# Design review: a minibinder for a DUF6881 protein

The target is a DUF6881 domain-containing protein from Xanthomonadaceae, and the sequence used may be just one domain of it.

Target sequence: MKYVKVKWIHDFLDEPIELYSELDDQLWEKRKIEIYADGRRDFASKAQSSGSAKLSICQLPPSAEISLDPQFIVLPLSAKSFEELWSAAVGRVAK

The site spans strand residues such as V6, W8 and F72, helix residue I66, and several loops, including those carrying F12 to P16 and S56 to P61. The starting design is a helical minibinder of 65 residues.

Starting sequence: SNLPYTEEELQEIADELFEYVKEDGITTVEELEREFQRYRKNIAKQPKKVRKRILELLKELIAAQ

Folding the sequences together gives this model.
């Protein structure tokens, strides 16, 4: 699995500002976490989701291609950091 | 370099995205153009050339309804 963090710069009030992706070897998104400006979190996988979060319907381009668009800032993400965020997001919905 | 898509692959992406467009209650080309930028998160942050072609295919799908 590969892990990617993308900051999304936009003027929407109701769209995420950070997108976290778990990707398979073919760059298909298997799990996603969406973070909003107010700290709200949503998540998506094939098995479960919250809010309006949905997995990408196509493969992610390489990070260099994403970074060509100034609205996106690609940052490193570890598997451990992703799992911690995932567990917190899923546990928060269950409460 | 980028992830090139065939027209068939772009149509498959547009067909799947169109289900989300319908779920969101978007039924006109004007609405679609206004709201399309939100779908950047759903099409994996694809570059502008890919996004533009997907938008054109979605307009055709709306017109065919």
């Amino acid at each position: 699995m590969k892990y990617v963090k993308v900051k999304w710069i936009h003027d929407f009030l109701d769209e995420p500002i950070e997108l976290y992706s778990e990707l398979d070897d073919q760059l298909w998104e298997k799990r996603k976490i969406e973070i909003y400006a107010d700290g709200r979190r949503d998540f998506a996988s094939k098995a479960q989701s919250s809010g309006s979060a949905k997995l990408s319907i196509c493969q992610l381009p390489p990070s260099a291609e994403i970074s060509l668009d100034p609205q996106f800032i690609v940052l490193p993400l570890s598997a451990k950091s992703f799992e911690e965020l995932w567990s917190a997001a899923v546990g928060r919905v269950a409460k | 370099s980028n992830l090139p898509y065939t027209e068939e692959e772009l149509q498959e992406i547009a067909d799947e995205l169109f289900e989300y467009v319908k779920e969101d209650g978007i039924t006109t080309v004007e609405e679609l153009e206004r709201e399309f930028q939100r779908y950047r998160k759903n099409i994996a942050k694809q570059p502008k050339k890919v996004r533009k072609r997907i938008l054109e295919l979605l307009k055709e799908l709306i017109a065919a309804q």

Every structure and binding effect described here is a computed prediction, with no measurement behind it. Each round makes one replacement in the running best, which begins as the starting design. Replacement positions always refer to the binder.

## The second helix and the loop after it

Introduced into the running best, R to Y at position 38 produces a large predicted loss in binding. In the binder's second helix, R38 lies against target F12 and E15 and forms salt bridges with D14 and E15. The tyrosine variant cannot be placed reliably on the target, but losing a positive charge beside an acidic loop is a likely cause.

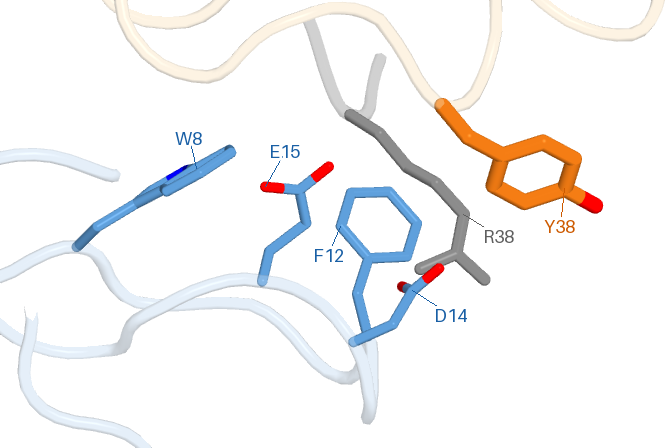
R to Y at position 38 with target W8, F12, D14 and E15, showing the old side chain in gray, the new one in orange and target residues in blue. In every panel, a dashed line is a polar contact in that particular model; the description keeps to bonds found in a majority of the models.

Following Q to W at position 46, the complex shows severely impaired predicted binding. Q46, in the binder's loop, touches target C58 and P61 and hydrogen bonds to the backbone of Q59. No dependable arrangement emerges with tryptophan, whose rigid rings may be unable to reproduce that bond.

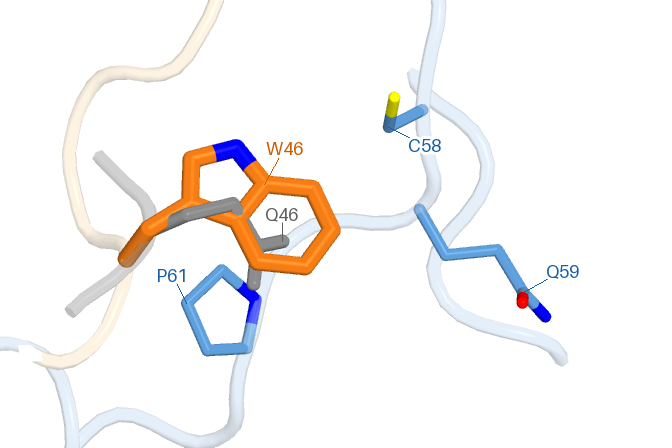
Q to W at position 46, with target C58, Q59 and P61.

If you make Q to F at position 46 instead, predicted binding again goes down sharply. The binding geometry is uncertain here too. Phenylalanine has no polar side-chain group to offer the backbone of target Q59, and its ring may fit poorly where the flexible glutamine lies.

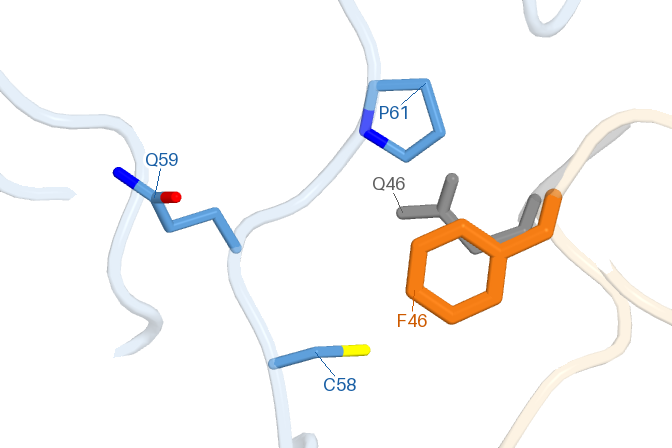
Q to F at position 46, with target C58, Q59 and P61.

The binder bearing K to L at position 41 is predicted to underperform the running best by a wide margin. K41, in the second helix, rests on target W8 and P16, pairs with E15 and makes a hydrogen bond involving backbone with K32. The variant's placement is unresolved. Leucine keeps some of lysine's hydrophobic character, so the missing reach and charge are the probable cost.

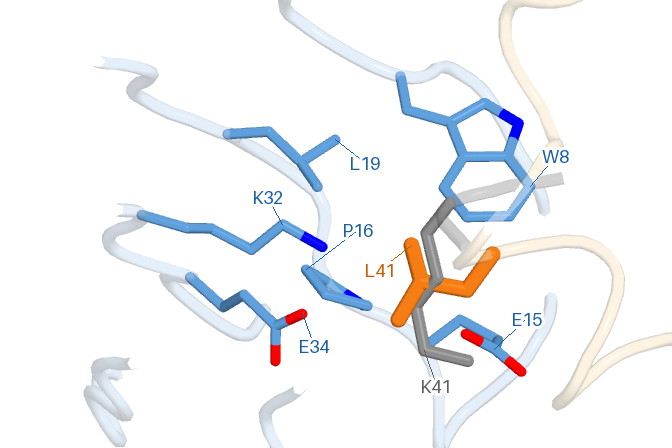
K to L at position 41, with target W8, E15, P16, L19, K32 and E34.

## The first helix and the binder loop

Introduced into the running best, L to I at position 17 produces a loss in predicted binding. L17, in the first helix, contacts target I57, and the variant yields no trustworthy complex. Isoleucine is equally large but branches closer to the backbone, which may disturb either that contact or the helix.

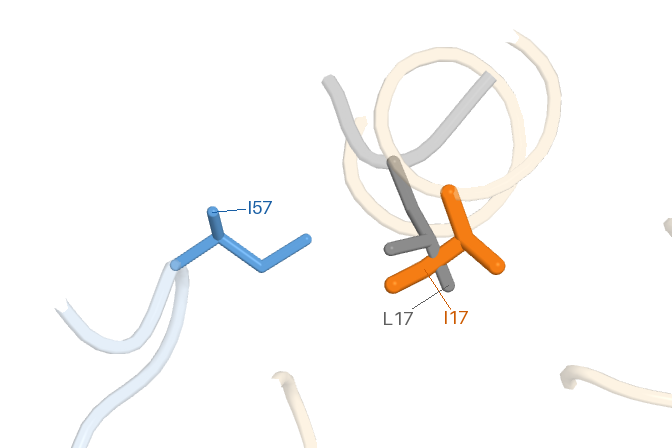
L to I at position 17, with target I57.

Following K to F at position 45, the complex shows improved predicted binding. The lysine in this binder loop lies among target V6, L60, I66 and F72, all hydrophobic. Phenylalanine keeps those neighbors and also reaches L19. It probably fills the pocket better while avoiding a charge in nonpolar surroundings. This design becomes the running best.

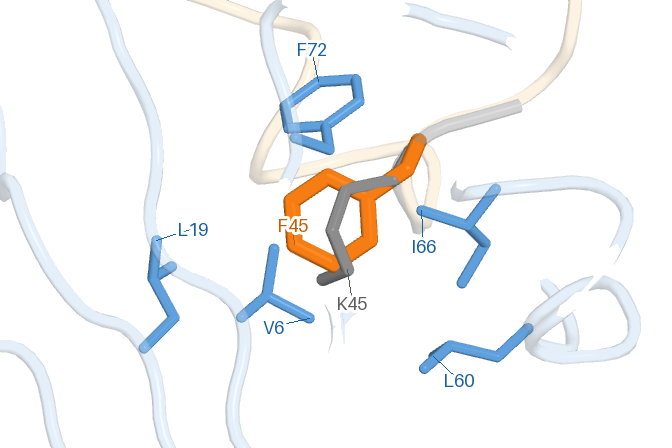
K to F at position 45, with target V6, L19, L60, I66 and F72.

If you make A to W at position 44, predicted binding goes down steeply. Alanine at this loop position sits against target C58 and L60. Tryptophan spreads further, to V4, S21, L23, S56, Q59 and P61, but binder F45 loses L60 and binder K41 loses its hydrogen bond with K32. The bulk appears to displace its neighbors, so broader contact need not mean a better fit.

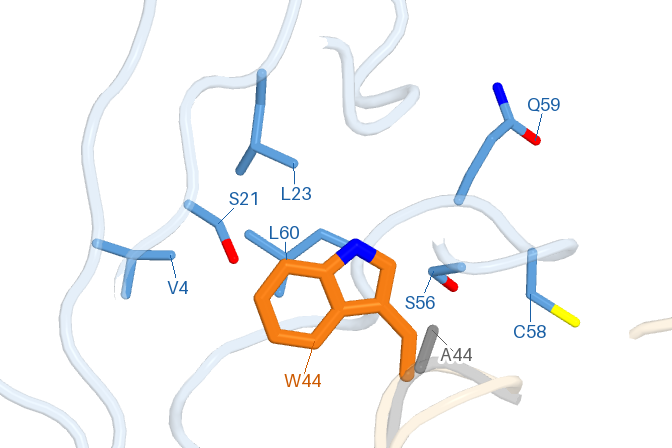
A to W at position 44, with target V4, S21, L23, S56, C58, Q59 and L60.

The binder bearing Y to M at position 20 is predicted to fall far short of the running best. Y20, in the first helix, lies across target K54 and I57. Methionine could in principle make similar nonpolar contacts, and with no reliable model of this complex, the loss is unexplained.

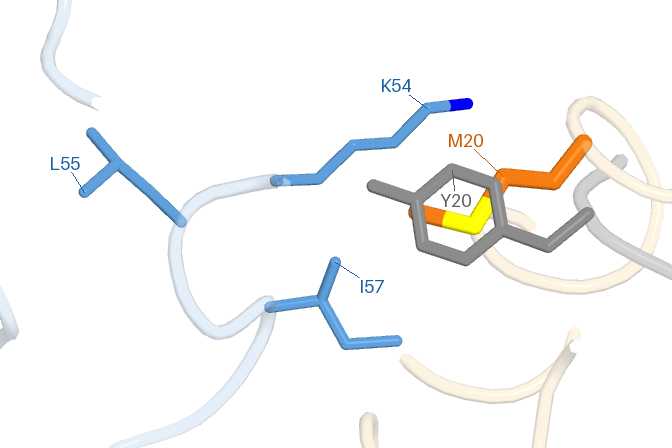
Y to M at position 20, with target K54, L55 and I57.

Introduced into the running best, L to F at position 17 produces a predicted loss in binding. Phenylalanine still touches target I57, and binder K41 gains contact with target L19, so the contacts do not explain the drop. Taken with the isoleucine result, it suggests that leucine's particular shape matters.

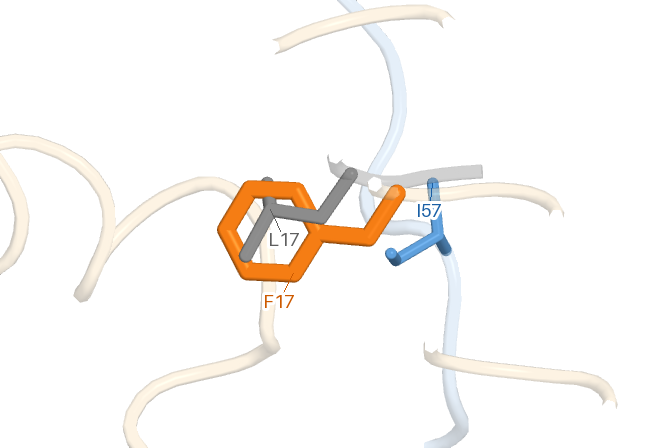
L to F at position 17, with target I57.

Following A to D at position 44, modelled binding is greatly impaired. Aspartate gives up target C58, touches S56 and L60 and forms a salt bridge with K32, but it also approaches the like charge of E29. Binder R38, R40 and K41 lose contact with target F12, F72 and W8, respectively. Repulsion and added size may together unseat the second helix.

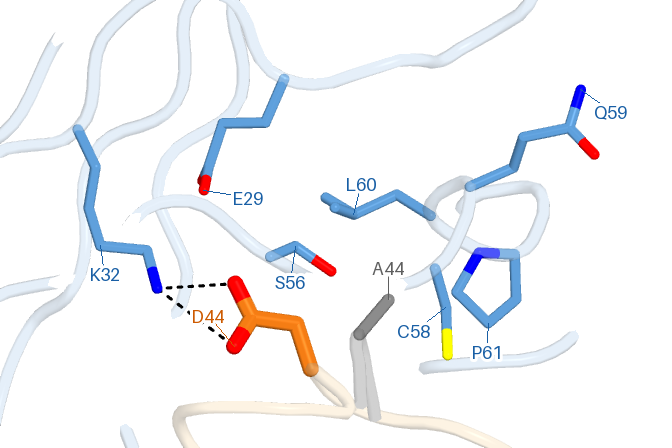
A to D at position 44, with target E29, K32, S56, C58, Q59, L60 and P61.

If you make Y to K at position 20, predicted binding stays about level. Lysine keeps the contact with target K54 but not I57. Elsewhere, binder R40 loses a salt bridge with target D69, and binder F45 loses L60. An aromatic ring seems dispensable here, though the contacts do not show why lysine is tolerated when methionine is not. The running best keeps tyrosine.

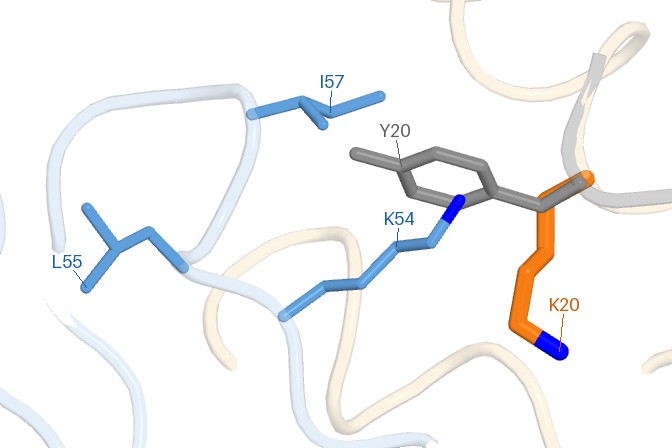
Y to K at position 20, with target K54, L55 and I57.

The binder bearing Q to I at position 46 underperforms the running best in the prediction. Isoleucine retains contact with target C58 but cannot make glutamine's hydrogen bond to the Q59 backbone. With both aromatic replacements also faring poorly, that polar contact looks more valuable than added hydrophobicity.

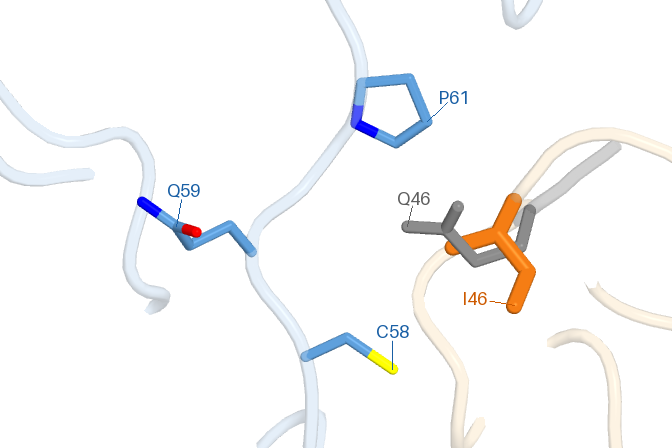
Q to I at position 46, with target C58, Q59 and P61.

Introduced into the running best, A to V at position 44 produces a large loss in computed binding. Valine keeps target L60 but loses C58. Binder R40 and K41 gain salt bridges with target E15 and E34, while binder Y20 and E23 leave target K54 and binder Q37 leaves F12. Even this modest, uncharged enlargement seems to shift the binder, pointing to a shortage of room.

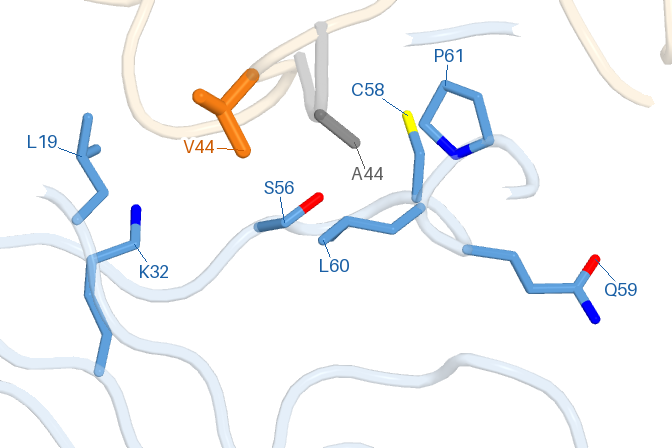
A to V at position 44, with target L19, K32, S56, C58, Q59, L60 and P61.

Following A to G at position 44, the complex is predicted to bind better. Glycine gives up alanine's contacts with target C58 and L60 and makes a backbone hydrogen bond with S56. Binder I43 gains target C58, and binder Q46 gains P61. Removing the side chain plausibly lets the loop settle closer, consistent with the losses from every larger residue tried. This design becomes the running best.

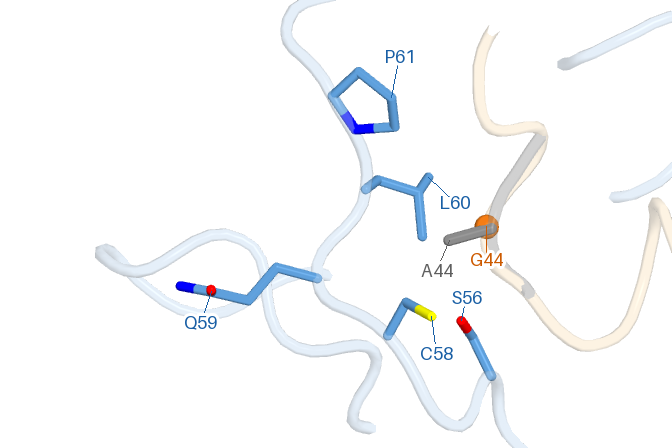
A to G at position 44, with target S56, C58, Q59, L60 and P61.

If you make F to I at position 45, predicted binding goes down. Isoleucine still meets target V6, I66 and F72 but no longer L19 or L60, and binder Q46 loses target P61. Hydrophobicity alone seems insufficient, as the pocket apparently needs the span of the ring.

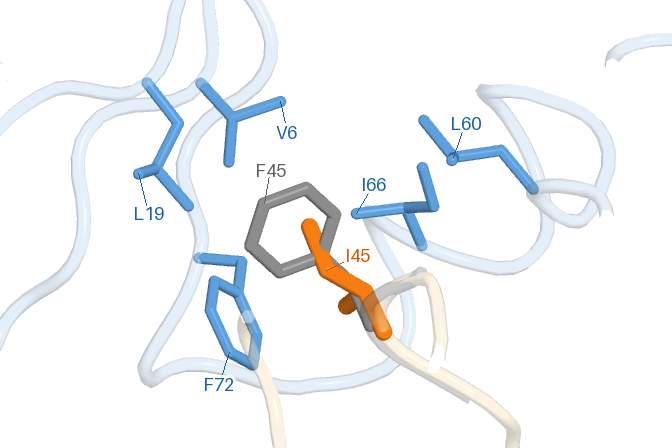
F to I at position 45, with target V6, L19, L60, I66 and F72.

## Along the second helix

The binder bearing N to G at position 42 is predicted to bind less well than the running best. Glycine preserves asparagine's backbone-to-backbone hydrogen bond with target I57 and adds a backbone bond with S56, while binder K41 gains target L19 and E34. These contacts do not account for the loss. Glycine's flexibility may destabilize the end of the helix.

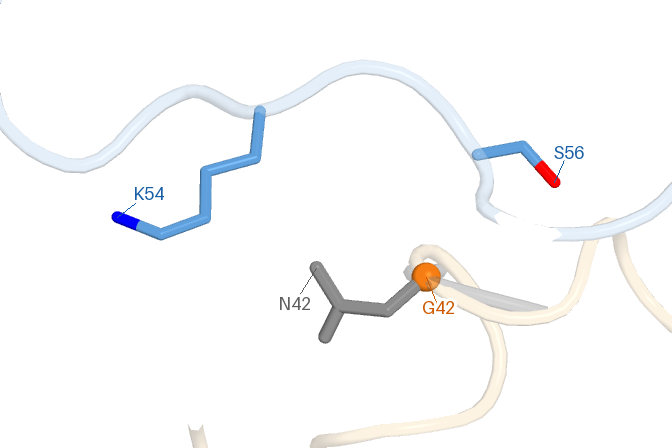
N to G at position 42, with target K54 and S56.

Introduced into the running best, R to N at position 38 produces a large predicted drop in binding. The shorter, neutral asparagine touches only target E15, losing F12 and the salt bridges with D14 and E15. Binder K41 trades target W8 for L19, and binder F45 loses L60. A new backbone hydrogen bond between binder N42 and target S56 does not compensate. As with tyrosine, arginine's charge and reach appear to be missed.

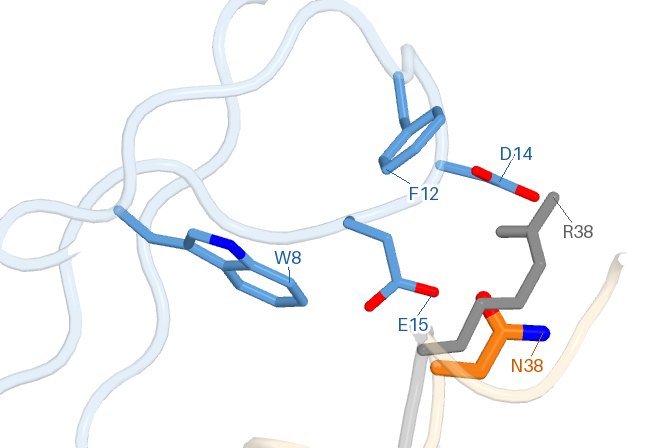
R to N at position 38, with target W8, F12, D14 and E15.

Following R to S at position 40, the complex shows improved predicted binding. R40 touches target Q71 and F72 and hydrogen bonds to Q71. Serine contacts only F72, and binder Q37 takes over hydrogen bonding to Q71. The small side chain may make room for this arrangement while removing the cost of immobilizing a long arginine. This design becomes the running best.

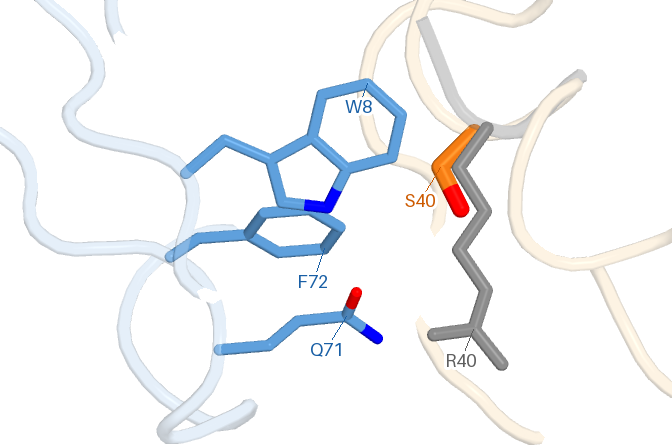
R to S at position 40, with target W8, Q71 and F72.

## The resulting interface

The best design overall carries K to F at position 45, A to G at position 44 and R to S at position 40. It is predicted to bind far better than the starting design, and its interface is modelled with confidence.

Final sequence: SNLPYTEEELQEIADELFEYVKEDGITTVEELEREFQRYSKNIGFQPKKVRKRILELLKELIAAQ

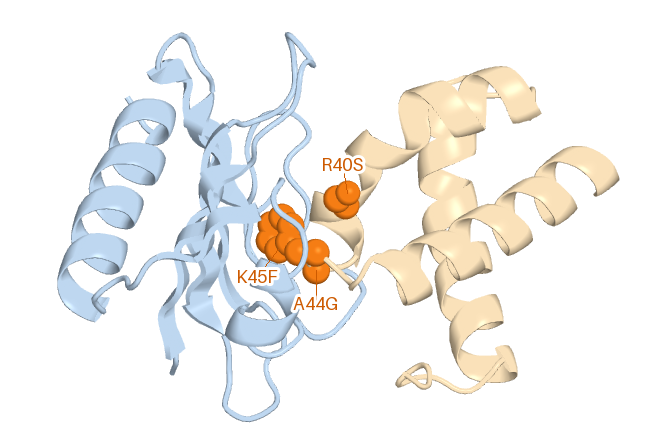
The whole final complex, with the target in pale blue, the binder in pale orange and side chains that differ from the start as orange spheres.

The predictions favor an interface centered on the binder's second helix and following loop. Position 45 does best with phenylalanine, filling the pocket of target V6, L19, L60, I66 and F72. Beside it, glycine at 44 allows a close approach to target S56, and glutamine at 46 bonds to the Q59 backbone. Long, positive side chains are favored at 38 and 41, facing target D14 and E15 while lying against F12 and W8. Position 40, by target F72, prefers a small serine to arginine.

Around target I57, the predictions favor keeping binder L17 and N42, with tyrosine or lysine at 20 rather than methionine. They argue against bulk or negative charge at 44, hydrophobic replacements at 46, and neutral residues at 38 or 41.